Mutations in a minibinder against ribosomal protein bL17

Target, large ribosomal subunit protein bL17: MRHGHGLRKLNRSSSHRLAMLQNMMNSLIEHEVIKTTLPKAKELRRVIEPMITLAKQDSVANRRLAFNRLRERASVTKLFNVLGPHFRLRPGGYTRILKMGFRVGDNAPMALVELVDRPGVATEENNSASAEQ

Starting binder, 88 residues: MSLEELQRLVNEGARRLRERGYDAEGYLDRERGNLIFIVTFPDEGEYYILVRIRDGKLFIKVFRQPNFKSNEERARQLYRDVEEVLNQ

In silico complex, binder last:
């Protein structure tokens, strides 16, 4: 039972890290861009891109798997109804990390993580259409 | 455009946004040549304005900070203001 004792300590640390990644995944799915440190942006990319790939195949099993990771029904709904279909023909690389230099104070390297090819809240297309009316 | 020209453009864009009363910061993603503006509102938080330049044309997208309710009218105004300050 040596492994069980060591796993308990790793599970506490892993649970904290998993909760952080879960929150970031849900935020990225909802807002399609987030600001974070560069190391966290790289971790987020590592976990969110498989989730988007999973969402390309919409099934009960895959939605359940995604819910087990995200724990937010709204996130799973958007992931499968919007993001999966949006990226269906893209083989990967659904995120882009934009480097923003260093935070004042602790000098942490900062970045934005965005979902590629998404329109955002305002774009040239919806802004131009509004202006033409 | 060179990275030096893009850096000057984003710095000037941010300065012009501040002259219009915005709490604005500008950044250059040197790897891709993308401009990033962050505009902060005390009542709403941060908006992110991502600008790509291709063939002399600006491609502008406005996003909100996570966990804040976006104001669609404010987002459209930011789009236009950023477009204006980068086109002089």
């Amino acid at each position: 039972m040596r492994h069980g004792h060591g796993l308990r300590k790793l599970n506490r640390s892993s649970s904290h890290r998993l909760a952080m990644l879960q929150n970031m995944m849900n935020s990225l799915i909802e807002h399609e861009v987030i600001k974070t440190t560069l190391p966290k942006a790289k971790e987020l990319r590592r976990v969110i891109e498989p989730m988007i790939t999973l969402a390309k195949q919409d099934s009960v099993a895959n939605r359940r798997l995604a819910f087990n990771r995200l724990r937010e029904r709204a996130s799973v709904t958007k992931l499968f109804n919007v993001l999966g279909p949006h990226f269906r023909l893209r083989p990967g690389g659904y995120t882009r990390i934009l480097k923003m230099g260093f935070r004042v104070g602790d000098n942490a390297p900062m970045a934005l993580v965005e979902l590629v090819d998404r329109p955002g809240v305002a774009t040239e297309e919806n802004n131009s259409a509004s202006a033409e009316q | 455009m060179s990275l030096e020209e893009l850096q000057r453009l984003v710095n000037e864009g941010a300065r012009r946004l501040r002259e219009r009363g915005y709490d604005a910061e500008g950044y250059l993603d040197r790897e891709r040549g993308n401009l990033i503006f962050i505009v902060t509102f005390p009542d709403e938080g941060e908006y992110y304005i991502l600008v790509r330049i291709r063939d002399g044309k600006l491609f502008i997208k406005v996003f909100r900070q996570p966990n804040f309710k976006s104001n669609e009218e404010r987002a459209r105004q930011l789009y236009r203001d950023v477009e204006e300050v980068l086109n002089q």

The site spans target strands carrying V33, K35, L98, M100, L112 and E114, a helix end at H31, and a loop running through R118 to E124. The binder lays its four-stranded sheet against this surface, with its fourth strand and second helix meeting the target loop. All structures and binding outcomes here are computed, and none comes from an assay. Each candidate is made from the best design so far, the incumbent, and compared with it.

The first candidate is E31R/Y48Q. Binder loop residue E31 forms a salt bridge with target K99, while Y48, on strand 3, rests on target V33, K35 and L112. With these mutations, the target is predicted to find the binder a looser partner. No reliable pose emerges. Charge repulsion and lost aromatic packing are both plausible causes.

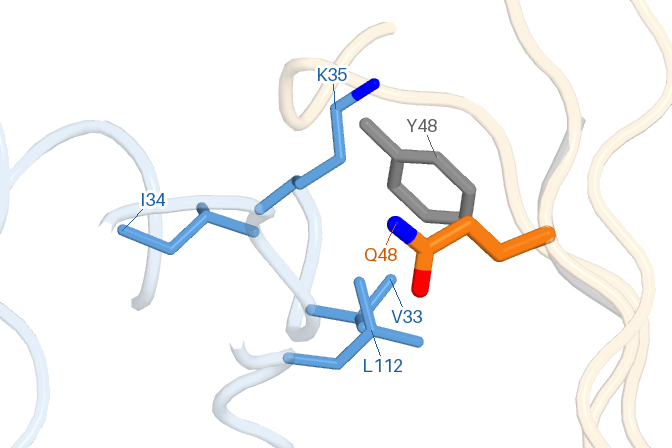
Y48Q, overlaid on the incumbent's pose, near target V33, K35 and L112, with the old side chain gray, the new one orange and target residues blue. The close-ups each come from a single predicted structure, whose polar contacts are dashed; the description keeps to bonds found in a majority of the models.

I36H/A75E changes a strand 2 isoleucine lying against target L98 and M100 and a helix 2 alanine touching target V121. The computed binding call is a large loss. The complex is uncertain, but both mutations would bring polar groups against hydrophobic partners.

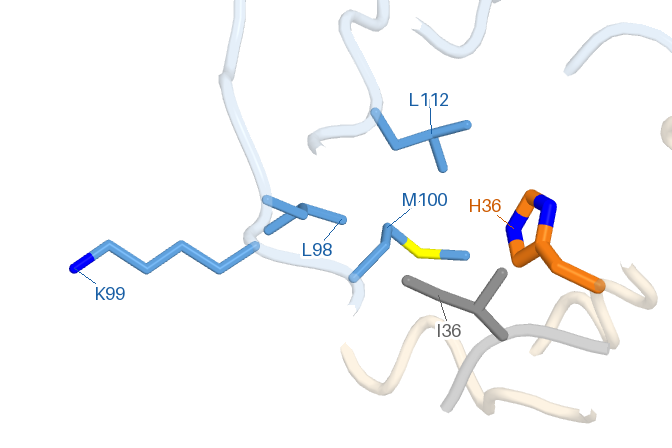
I36H beside target L98, K99, M100 and L112.

Q65M/P66D alters the binder loop after strand 4, where Q65 grazes target H31 and P66 sits against target H31 and I34. Compared with the incumbent, it produces much looser predicted binding. The binder cannot be placed with confidence. Losing proline's rigidity and nonpolar ring may contribute.

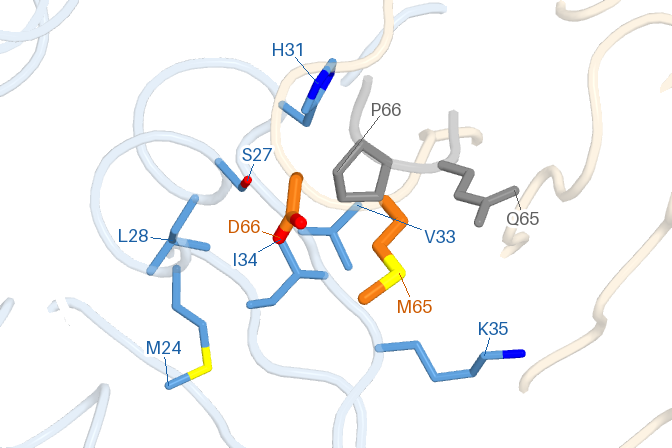
Q65M/P66D, overlaid on the incumbent's pose, near target H31, V33 and I34.

F63Y adds a hydroxyl to a strand 4 ring that contacts target E32, V33 and G120. The target is expected to find this an essentially unchanged partner. The tyrosine keeps those contacts and hydrogen-bonds to target E114, but binder L50 and P66 lose contact with target L98 and I34, respectively, perhaps offsetting the new bond. The incumbent stays.

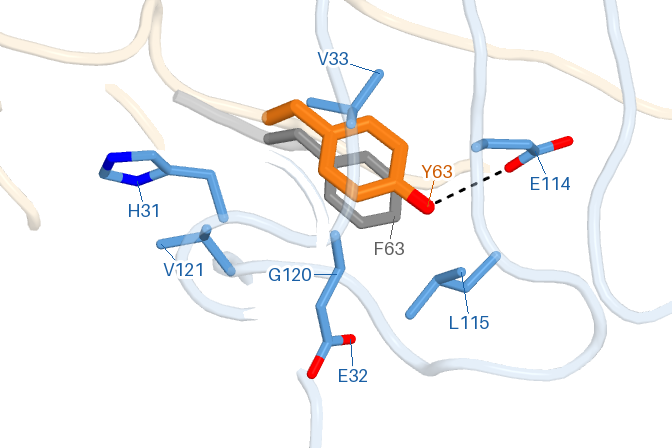
F63Y among target E32, V33, E114 and G120.

K61R/Y79R introduces two arginines. Binder K61, on strand 4, pairs with target E114 and hydrogen-bonds to the backbone of target R118; binder Y79, on helix 2, lies along target A122, T123, E124 and N127. The predicted call is a large loss. No dependable pose results, though the broad guanidinium group may fit poorly in place of either the amine or the ring.

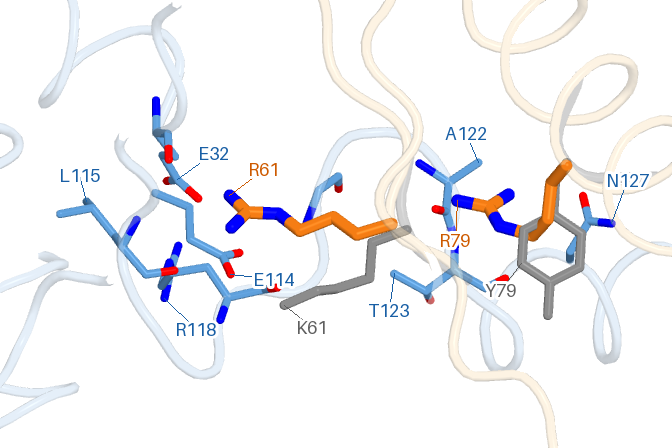
K61R/Y79R, overlaid on the incumbent's pose, near target E114, R118, A122 and T123.

I60Y enlarges a strand 4 residue that only brushes target A122, T123 and E124. Relative to the incumbent, it gives looser modelled binding. The pose is uncertain, so contacts do not explain the result.

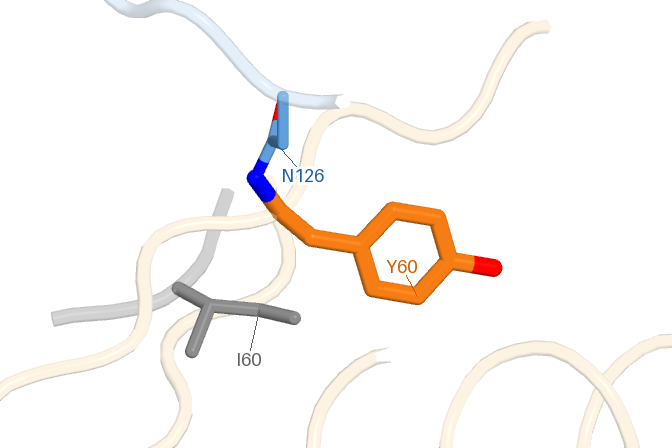
I60Y near target N126.

K61G/R76Y removes the lysine paired with target E114 and replaces a helix 2 arginine that skims target A122, N126, N127 and S130. The target is predicted to find this a much looser partner. There is no trustworthy pose, but glycine cannot keep the salt bridge and may also destabilize the strand.

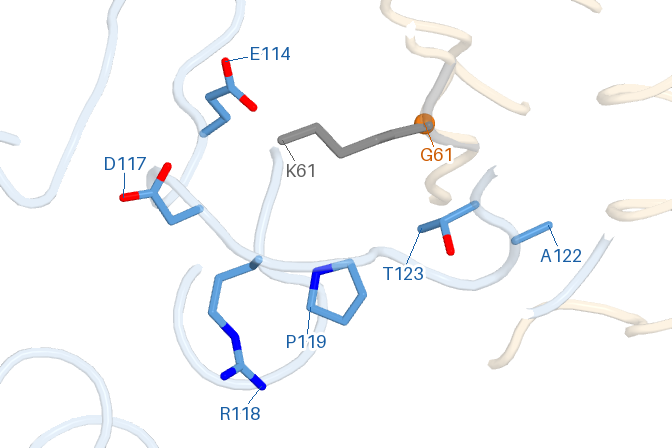
K61G, overlaid on the incumbent's pose, near target E114, R118 and P119.

F63Y/S70F combines the earlier mutation over target V33 with replacement of a loop serine that scarcely reaches target V121. The computed call is a large gain, and this candidate becomes the incumbent. Binder Y63 again bonds to target E114, and F70 packs against target V121, which binder A75 no longer does. Binder D29, N34 and N67 add contacts with target K99, L98 and H31, respectively. Since F63Y alone changes little, hydrophobic packing from S70F probably makes the difference, possibly in concert with the tyrosine.

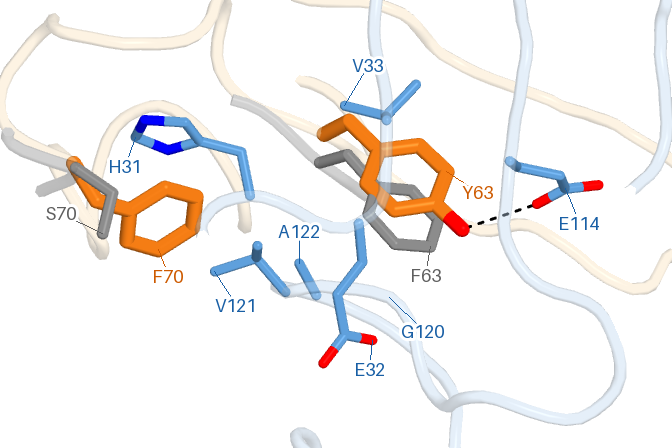
F63Y/S70F with target V33, E114, G120 and V121.

Y48F/Y79R replaces two binder tyrosines, the first over target V33, K35 and L112, the second now against target T123. Set against the new incumbent, it yields much looser predicted binding. No reliable complex emerges. Y79R recurs in a large loss, making it a suspect, although the missing hydroxyl at position 48 could also matter.

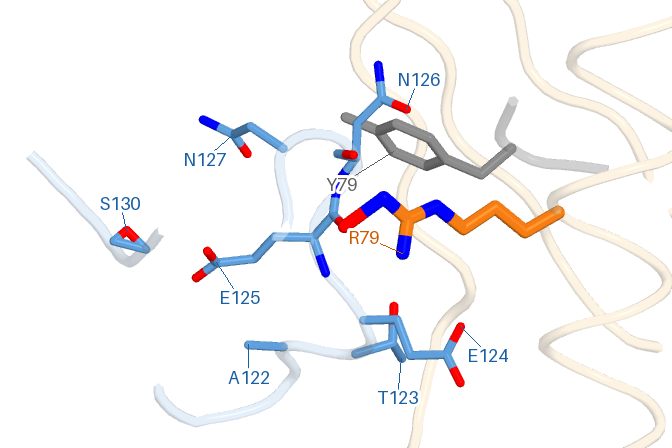
Y79R beside target A122, T123, E124 and N127.

Y27M replaces a strand 1 ring resting on target M100. The target is expected to find this binder a far looser partner. Methionine still touches target M100, but binder I36 no longer does, and hydrogen bonds to target K99 and H31 disappear. The rigid ring may help seat the whole sheet.

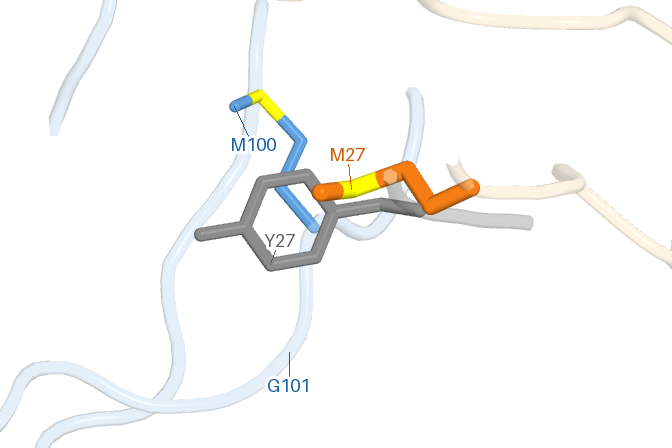
Y27M with target M100 and G101.

R32D reverses the charge of a binder loop residue lying against the similarly positive target R96. The predicted call is a gain, and the mutation is carried forward. The aspartate makes only marginal contact with target R96 in this model, so relief of repulsion is the likeliest reason.

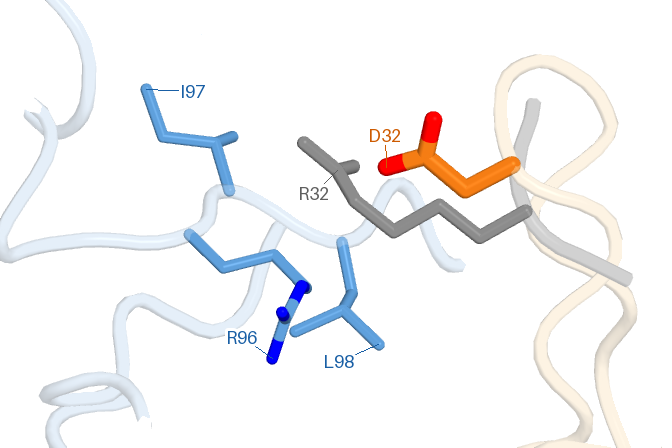
R32D near target R96, I97 and L98.

L28A/N67Q shortens a strand 1 residue that grazes target K99 and lengthens a loop residue hydrogen-bonded to target H31. Compared with the incumbent, it produces much looser modelled binding. Binder A28 has no stable target contact, Q67 loses the hydrogen bond, and D29 releases target L98 and K99. Trimming the leucine may unsettle strand 1, but the two effects cannot be separated.

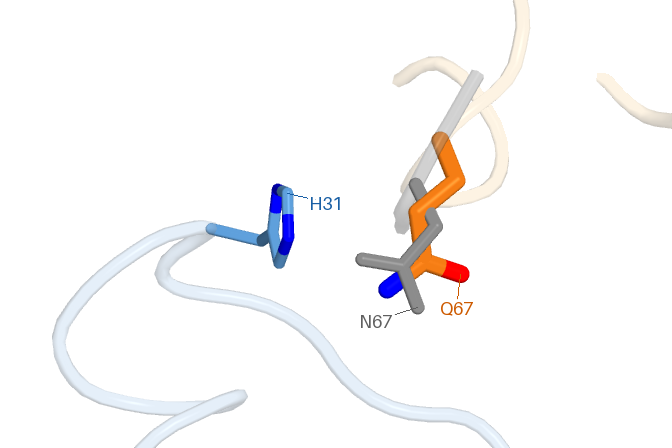
N67Q beside target H31.

F70L/Q77E changes the loop residue covering target V121 and a helix 2 residue with no lasting target contact. The target is predicted to find this a tighter partner, and both mutations join the incumbent. Binder L70 still covers target V121, now joined by binder V62, and the backbone of binder N67 regains a bond to target H31. Leucine may allow a closer fit, though binder E77, still out of contact, could act through charge or helix stability.

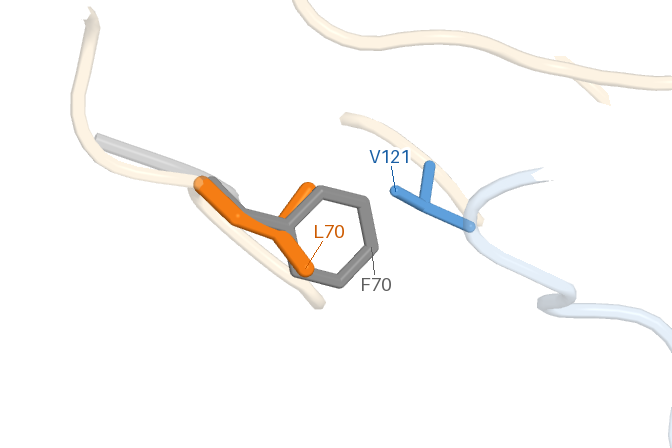
F70L against target V121.

In D29H/Y79R, the original strand 1 aspartate touches target L98 and bonds to the backbone of target K99, while the tyrosine rests on target E124. The computed call is a large loss. Binder H29 preserves both interactions, and R79 shifts to target A122. These contacts explain little, but Y79R again accompanies a large loss, suggesting that the ring matters.

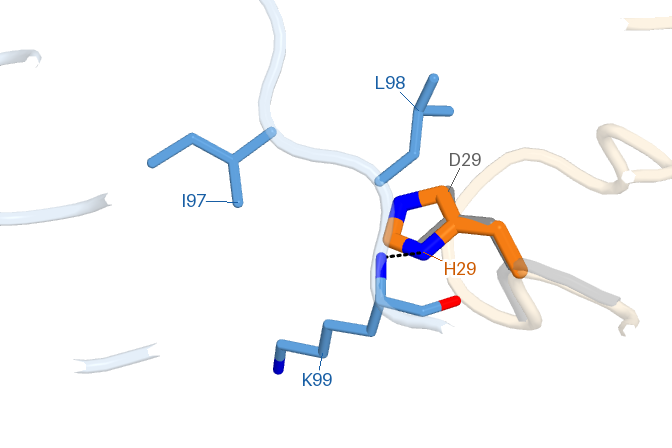
D29H with target I97, L98 and K99.

Y48F/R76E removes the hydroxyl from the ring over target V33, K35 and L112 and reverses a helix 2 charge that has no steady target partner. Relative to the incumbent, predicted binding is much looser. Binder F48 keeps its packing and E76 remains out of contact. Elsewhere, the incumbent's salt bridge from D32 to target R96 is lost, as is packing against target P119 and V121, while binder E31 pairs with target K99. The local contacts do not reveal which mutation is responsible.

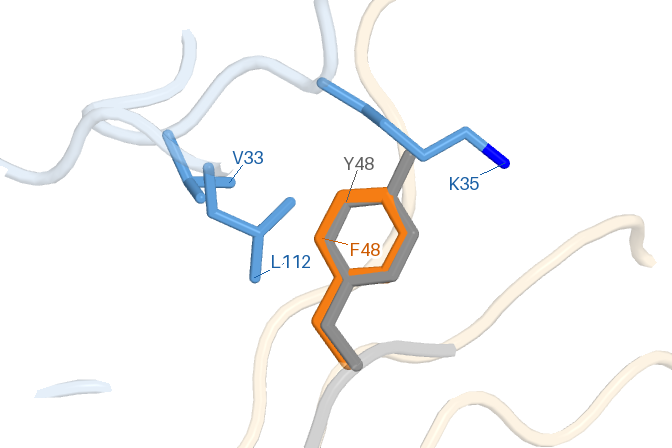
Y48F over target V33, K35 and L112.

N67G strips the side chain from a loop residue that bonds to target H31 through both side chain and backbone. The target is expected to find this a roughly unchanged partner, and the incumbent stays. Glycine hardly touches target H31, suggesting that these bonds add little and that the L28A/N67Q loss has another cause.

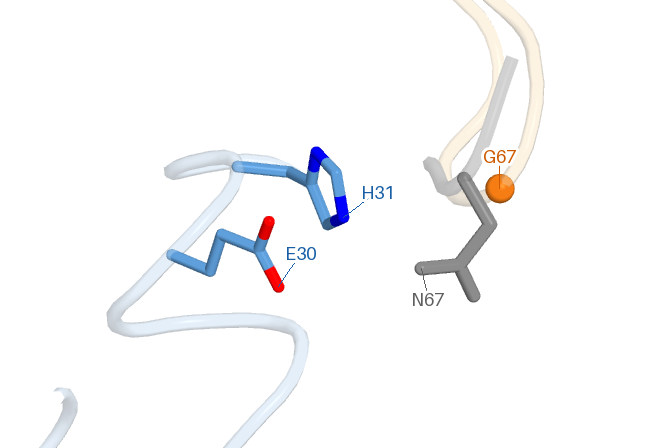
N67G near target E30 and H31.

The best design overall carries R32D/F63Y/S70L/Q77E. It has a confidently modelled interface and is predicted to bind far better than the start.

Its sequence: MSLEELQRLVNEGARRLRERGYDAEGYLDREDGNLIFIVTFPDEGEYYILVRIRDGKLFIKVYRQPNFKLNEERARELYRDVEEVLNQ

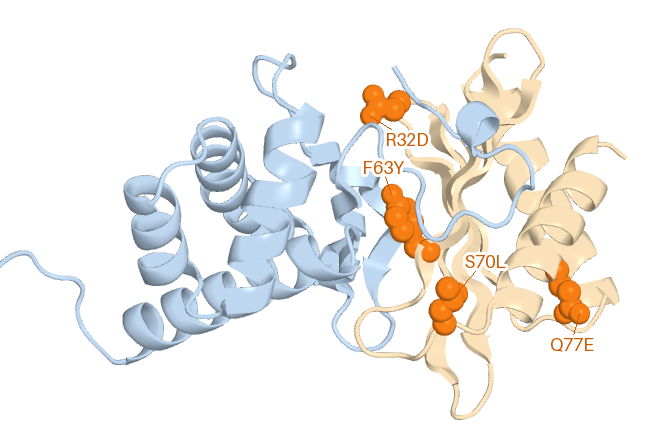
The final complex, with the target pale blue, the binder pale orange and side chains that differ from the start as orange spheres.

The predictions favor a binder that covers the target's hydrophobic patches: aromatic Y27 and aliphatic I36 over target M100 and L98, Y48 over target V33 and L112, and a hydrophobic residue such as leucine at position 70 against target V121. Around these, they favor binder K61 and Y63 facing target E114, backbone pairing between binder V62 and target V121, and aspartate rather than arginine at position 32 beside target R96. Binder position 67 tolerates glycine. The predictions disfavor Y27M and I60Y individually. On the weaker evidence of paired mutations, they also argue against placing polar groups on the hydrophobic patches, trimming binder L28, or replacing binder Y48, K61, P66 or Y79.